Interviewer: The target is a DUF4254 domain-containing protein from Nocardia.

Target sequence: MLRSARALAELHTRRAQVADPILIAEIDCRRGELIDDINEWVERELPGYRTGVALRTDVLGPMVDRMAGSWVAANRAIDRDGARSDTTHKHWYHLAELVDGYTDLVSGVATPPAR

Starting minibinder sequence: MSPEKKIAIILLIILLGIILSFLPDLIKGADEEDEEGKEKKKEKIKEKKKYQSMFLKRFMKKAKKLAQ

Designer: All structures and effects here are a model's predictions, plausible but not confirmed by measurement.

Interviewer: What does Q52→K do in the binder's second helix?

Designer: Predicted binding is weaker. The mutation swaps a neutral amide for a positive charge, but neither version has a reliable placement on the target, so contacts can't explain the result. The starting design remains the template.

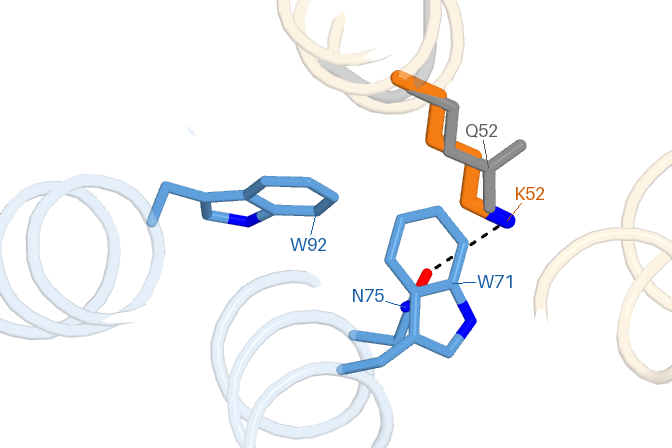
Q52→K near target W71, N75 and W92, with the old side chain gray, the new one orange and target residues blue. Only one of the repeated predictions is pictured each time, with dashes for its possible hydrogen bonds; the text goes by what most predictions agree on, which may be fewer bonds.

Interviewer: And F55→L/K62→R, in the same helix?

Designer: This mutant is expected to be a weaker binder. It gives up an aromatic ring at 55 and keeps the charge at 62. Its position is also uncertain, leaving the cause open, and we keep neither mutation.

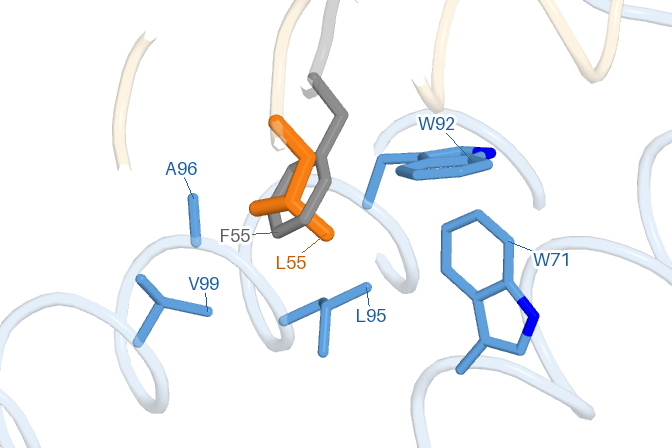
F55→L near target W71, W92, L95, A96 and V99.

Interviewer: What about I7→A/L66→I, one in each helix?

Designer: Predicted binding is stronger, and this becomes the template. The binder now settles into a definite position, with A7 against target Y49 and I66 against target T103. A smaller residue at 7 may let the first helix approach more closely, though either mutation could be responsible.

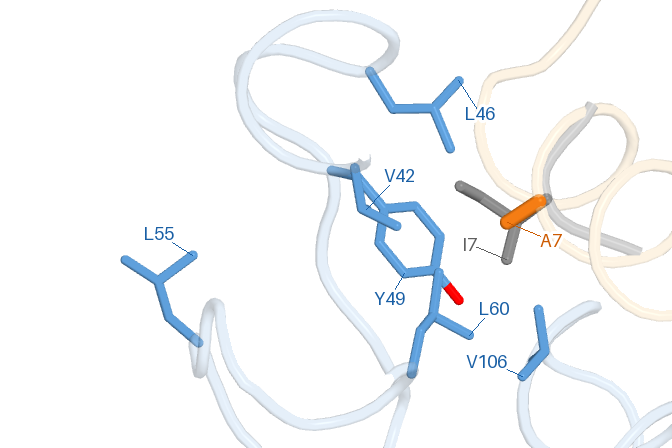
I7→A with target L46, Y49, L60 and V106.

Interviewer: How does I14→A/P24→A fare in the first helix?

Designer: It is far more likely to bind, by the model, so both carry forward. Binder A14 retains the isoleucine's contacts with target M1 and V64 while releasing L2. Binder A7 gains target L60 and V106, and binder A8 trades target S107 for T103, suggesting that the helix reseats.

Position 24 makes no lasting contact either way, but replacing proline restores a backbone hydrogen-bond donor and could steady the helix. I can't divide the credit.

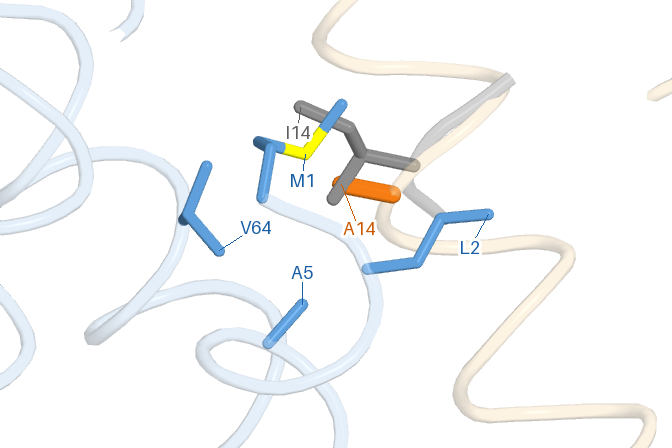
I14→A with target M1, L2, A5 and V64.

Interviewer: What happens with A8→Y?

Designer: Predicted binding is much weaker. Binder A8 lies against target T103, and with tyrosine the complex has no dependable arrangement. The ring is probably too large for a spot where the helices come close. Alanine stays.

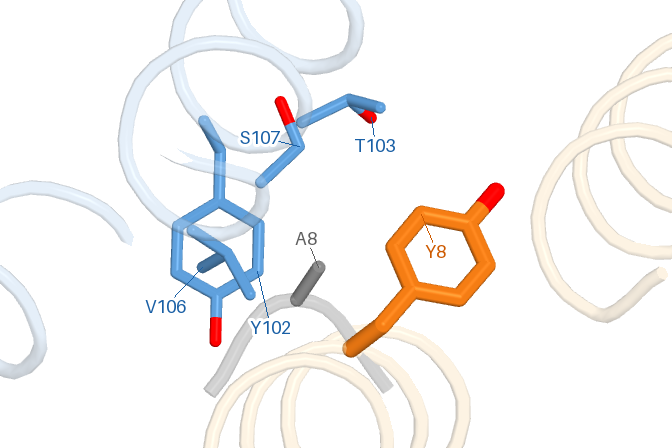
A8→Y with target Y102, T103, V106 and S107.

Interviewer: And L11→N/E47→R?

Designer: We expect a far weaker binder and keep the template. Binder L11 nestles among target L60, M63, M67, Y102, T103 and V106, while binder E47 touches target A83. The mutant loses its defined placement. Burying a polar amide in that largely hydrophobic pocket is the likelier problem, but the charge reversal at 47 could contribute.

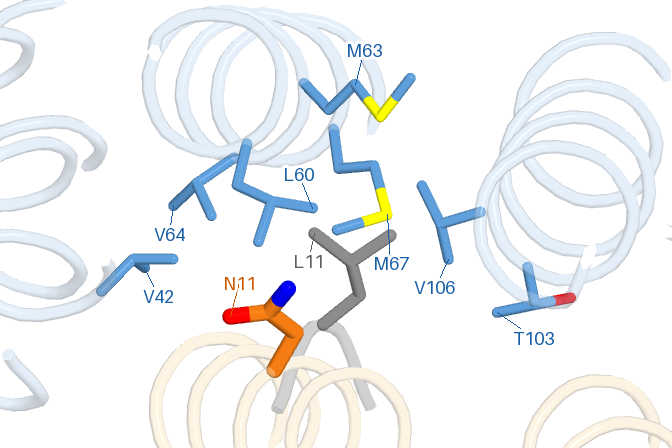
L11→N laid onto the template's pose, with target L60, M63, V64, M67, T103 and V106.

Interviewer: What comes of P3→I/S21→E?

Designer: The model makes this one more likely to bind, and it becomes the template. Binder P3 touches only target Y49, whereas isoleucine also reaches L46 and G48 in that loop. Binder E21 keeps serine's contact with target R6 and adds a salt bridge to it. Either gain might outweigh what is lost, including a hydrogen bond from binder K44 to the backbone of target D79.

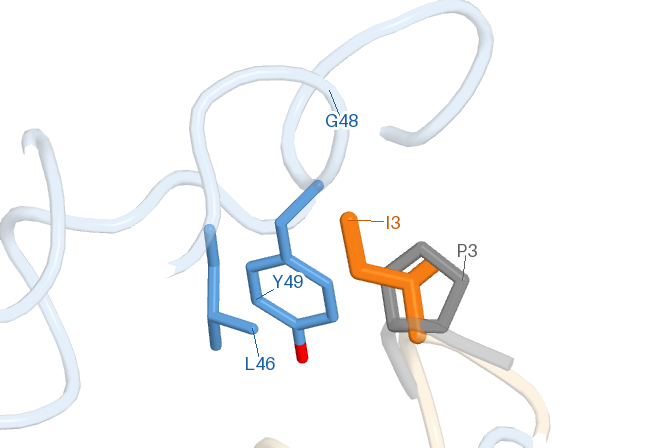
P3→I with target L46, G48 and Y49.

Interviewer: What does Q52→K do on this template?

Designer: Predicted binding is far weaker. Binder Q52 rests against target W71 and hydrogen-bonds to N75, and with lysine the model cannot place the binder reliably. Glutamine can both donate and accept hydrogen bonds, while lysine only donates and brings a charge that is costly to bury. That may be why the site prefers glutamine, which we retain.

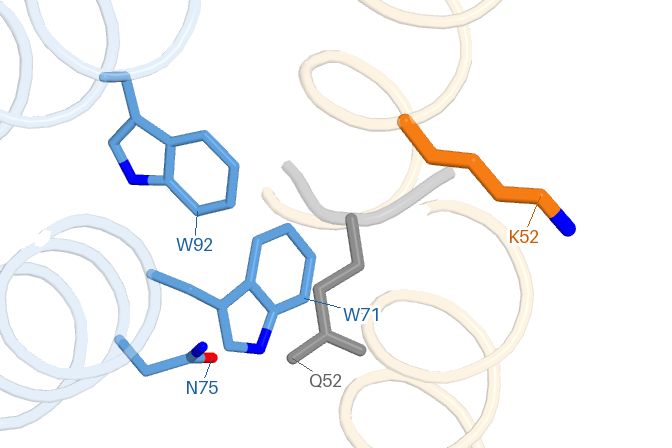
Q52→K with target W71, N75 and W92.

Interviewer: How about I13→A?

Designer: That is expected to be a stronger binder, so we carry it forward. Binder I13 leans on target L2, which alanine only grazes. Reduced contact doesn't itself explain the gain. Alanine favors helices and might also relieve crowding near the start of the target chain.

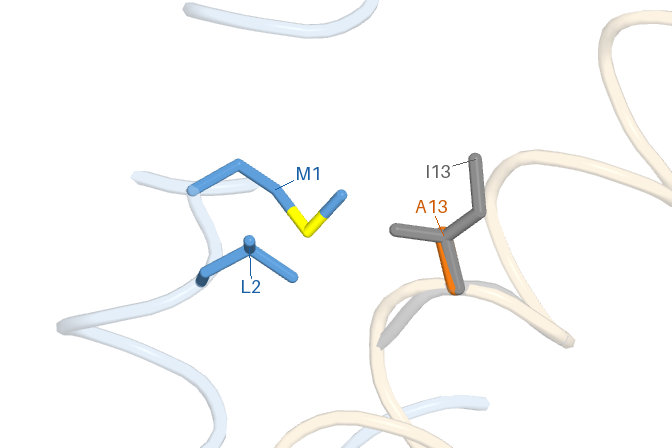
I13→A with target M1 and L2.

Interviewer: What about E4→R/R58→K?

Designer: By the model, it is much less likely to bind, and the template stands. Binder R58 contacts target A96 and forms a salt bridge with D100. Lysine holds neither despite having the same charge, perhaps because it lacks arginine's reach and broad hydrogen-bonding tip.

Meanwhile, binder residue 4 moves from target S107 to A110, and binder I3, A7 and A8 lose target L46, Y49 and T103, respectively. New contacts appear elsewhere, but both mutations remain suspects.

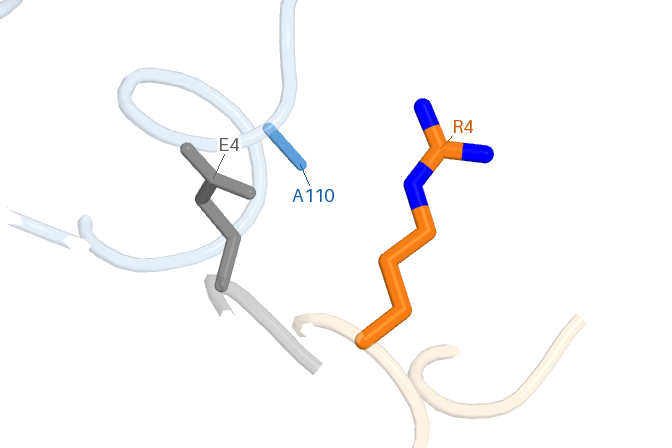
E4→R with target A110, the old binder laid onto the new pose.

Interviewer: And I3→V/L11→Y?

Designer: Predicted binding is far weaker, so neither is kept. In the template, binder I3 touches target L46 and Y49, and binder L11 fills the pocket around target M63 and M67. The mutant has no clear docking position. Valine is a modest trim, so I suspect tyrosine's bulk and hydroxyl more, though the pair doesn't prove it.

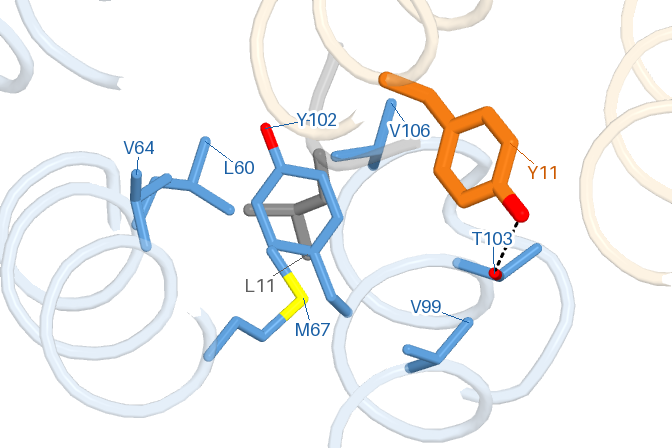
L11→Y with target L60, V64, M67, Y102 and V106.

Interviewer: What does I3→N/K44→R give?

Designer: Predicted binding is about the same, and the template stays. Asparagine preserves the contacts with target L46 and Y49. Binder R44 adds a salt bridge to target D79, which lysine already touches, and binder I10 picks up target M1. Position 3 may tolerate a polar residue, or a loss there may cancel a gain at 44.

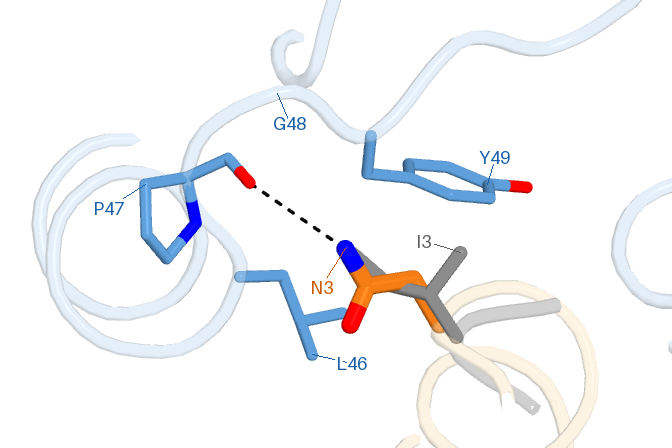
I3→N with target L46, P47, G48 and Y49.

Interviewer: How does E4→L/F55→L turn out?

Designer: It is expected to be a much weaker binder, and we discard it. Binder F55 lies among target W71, W92, L95 and A96. Leucine keeps the latter two and reaches V99, but loses both tryptophans, which plausibly prefer a broad aromatic partner. At binder position 4, contact with target S107 gives way to glancing touches on V109, A110 and P112. The whole binder shifts, so I can't blame one site.

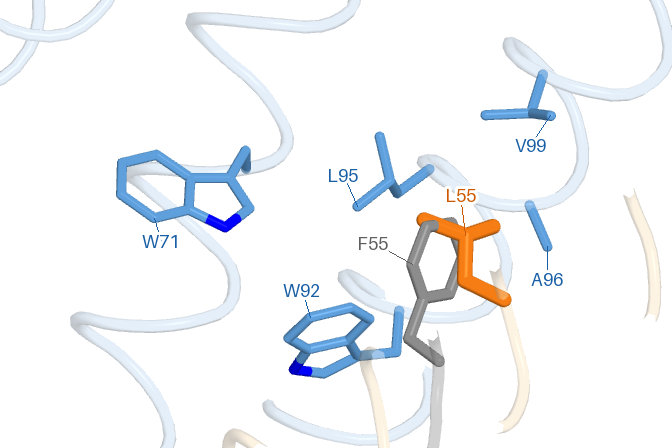
F55→L with target W71, W92, L95, A96 and V99.

Interviewer: And K6→I/E21→S?

Designer: This mutant is far less likely to bind, by the model, so the template is unchanged. Binder residue 6 touches target L46 either way, and residue 21 stays against target R6. Serine even removes a like-charge pairing with target E10, although binder Q52 loses its packing against target N75. The contacts don't explain so large a drop. Glutamate's attraction to target R6 may matter, even though this template no longer shows the salt bridge.

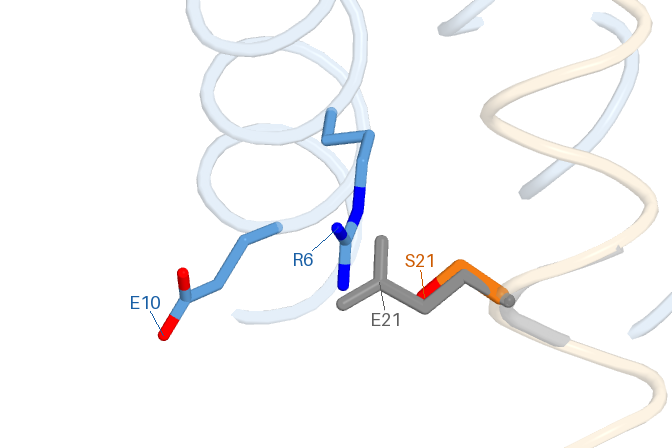
E21→S with target R6 and E10.

Interviewer: What about L26→S?

Designer: Predicted binding is much weaker, and leucine stays. Binder L26 has no persistent contact with the target, yet serine leaves the complex without a trustworthy arrangement. The effect is presumably indirect: leucine may support the binder's own fold, and serine is both less hydrophobic and a poorer helix former.

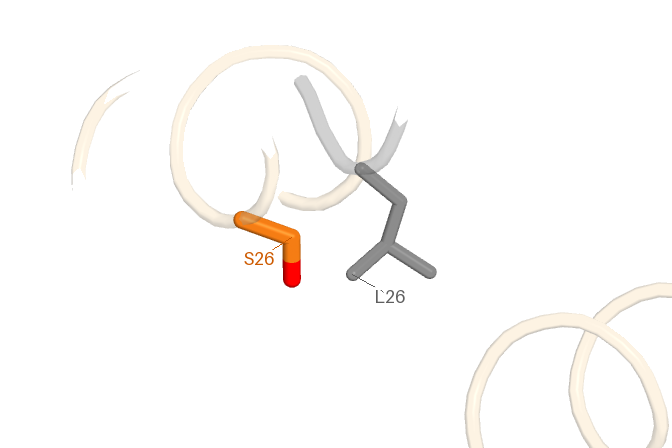
L26→S, with no target residue close enough to be drawn.

Interviewer: What happens with F59→L?

Designer: We expect a stronger binder, and it becomes the template. Binder F59 has no stable target contact, and leucine just brushes target V99. Elsewhere, binder E4 gains target Y49, L15 gains target W71 and F55 gains target V99, while binder I66 leaves target T103. Removing the ring may let neighboring side chains settle more snugly.

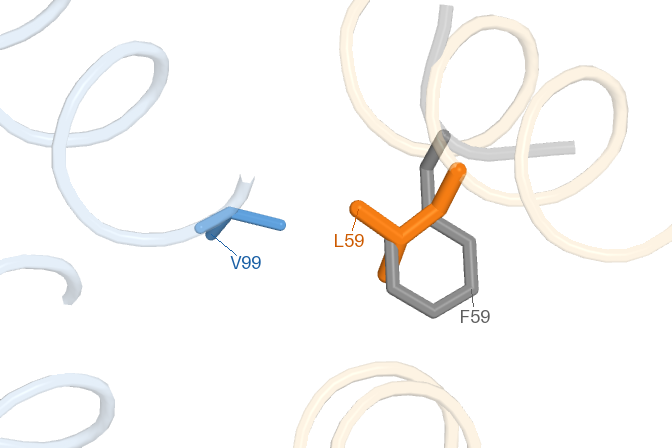
F59→L with target V99.

Interviewer: How about E4→R/Q52→K?

Designer: Predicted binding is far weaker, so we keep the template. Binder R4 retains glutamate's contacts with target Y49 and S107 and adds V106. Binder K52 still touches target W71 but loses N75, hydrogen bond included, and binder F55 loses target W71 and V99. That fits the results for Q52→K alone, although R4 may share the blame.

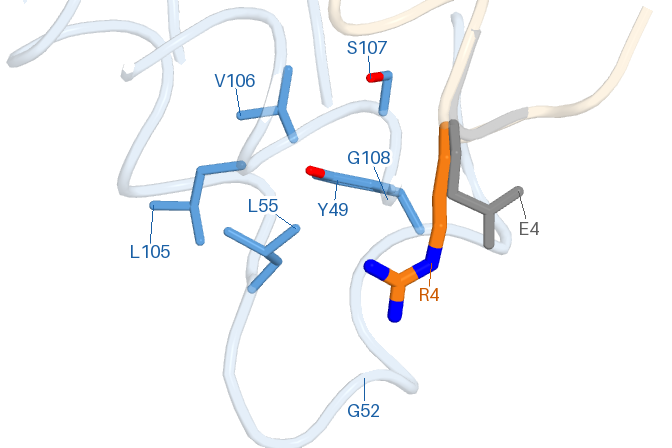
E4→R with target Y49, L105, V106 and S107.

Interviewer: And I19→A/K46→E?

Designer: Predicted binding is essentially unchanged, and neither mutation is adopted. Binder residue 19 touches target W71 even as alanine, residue 46 has no regular target partner with either charge, and binder L59 gains firmer contact with target V99. Both sites look tolerant, unless their effects offset.

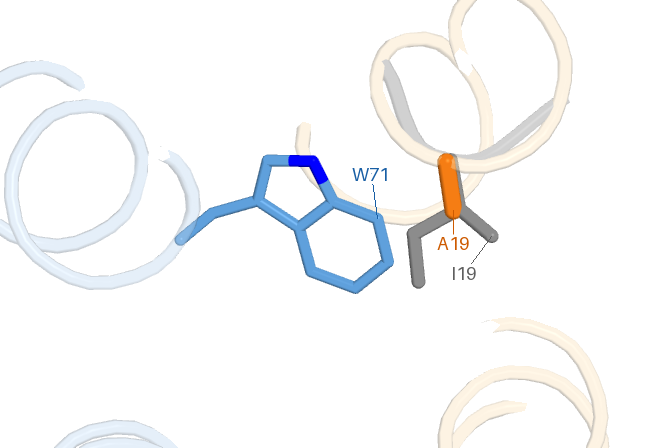
I19→A with target W71.

Interviewer: Which design comes out best overall?

Designer: The template carrying P3→I/I7→A/I13→A/I14→A/S21→E/P24→A/F59→L/L66→I. It is expected to be a far stronger binder than the start, and the model is confident about its interface.

Final sequence: MSIEKKAAIILLAALLGIILEFLADLIKGADEEDEEGKEKKKEKIKEKKKYQSMFLKRLMKKAKKIAQ

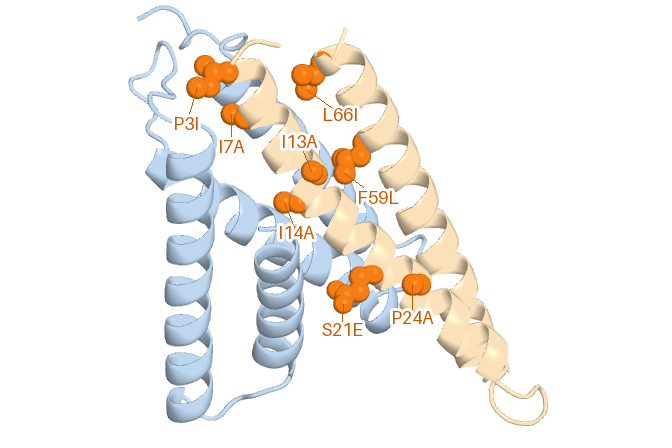
The final complex, with the target pale blue, the binder pale orange and side chains that differ from the start as orange spheres.

Interviewer: So what does this target want from a binder?

Designer: The predictions favor a first helix that mixes hydrophobic anchors with small residues. Binder L11 fills the pocket of target L60, M63, M67, Y102 and V106. Binder I10 meets target M1, W41 and L46, while binder L15, I18 and F22 gather around target W71. Alanine is favored at binder positions 8 and 13, and also at 7 and 14, though those two change only alongside other mutations. Binder E21 sits by target R6.

On the second helix, the predictions favor aromatic side chains with polar partners around them. Binder F55 meets target W71 and W92, and binder Y51 touches W92 while hydrogen-bonding to target H89 and the A83 backbone. The amide of binder Q52 pairs with target N75. Positive side chains answer the target's aspartates, with binder K48 at D79 and binder R58 and K62 at D100. Leucine suits binder position 59 better than phenylalanine.

The clearest things to avoid in the binder, by the model, are tyrosine at 8, lysine at 52 and serine at 26, even though that last site lies outside the interface. With less certainty, because the evidence comes from paired mutations, the predictions also favor keeping E4, L11, F55 and R58.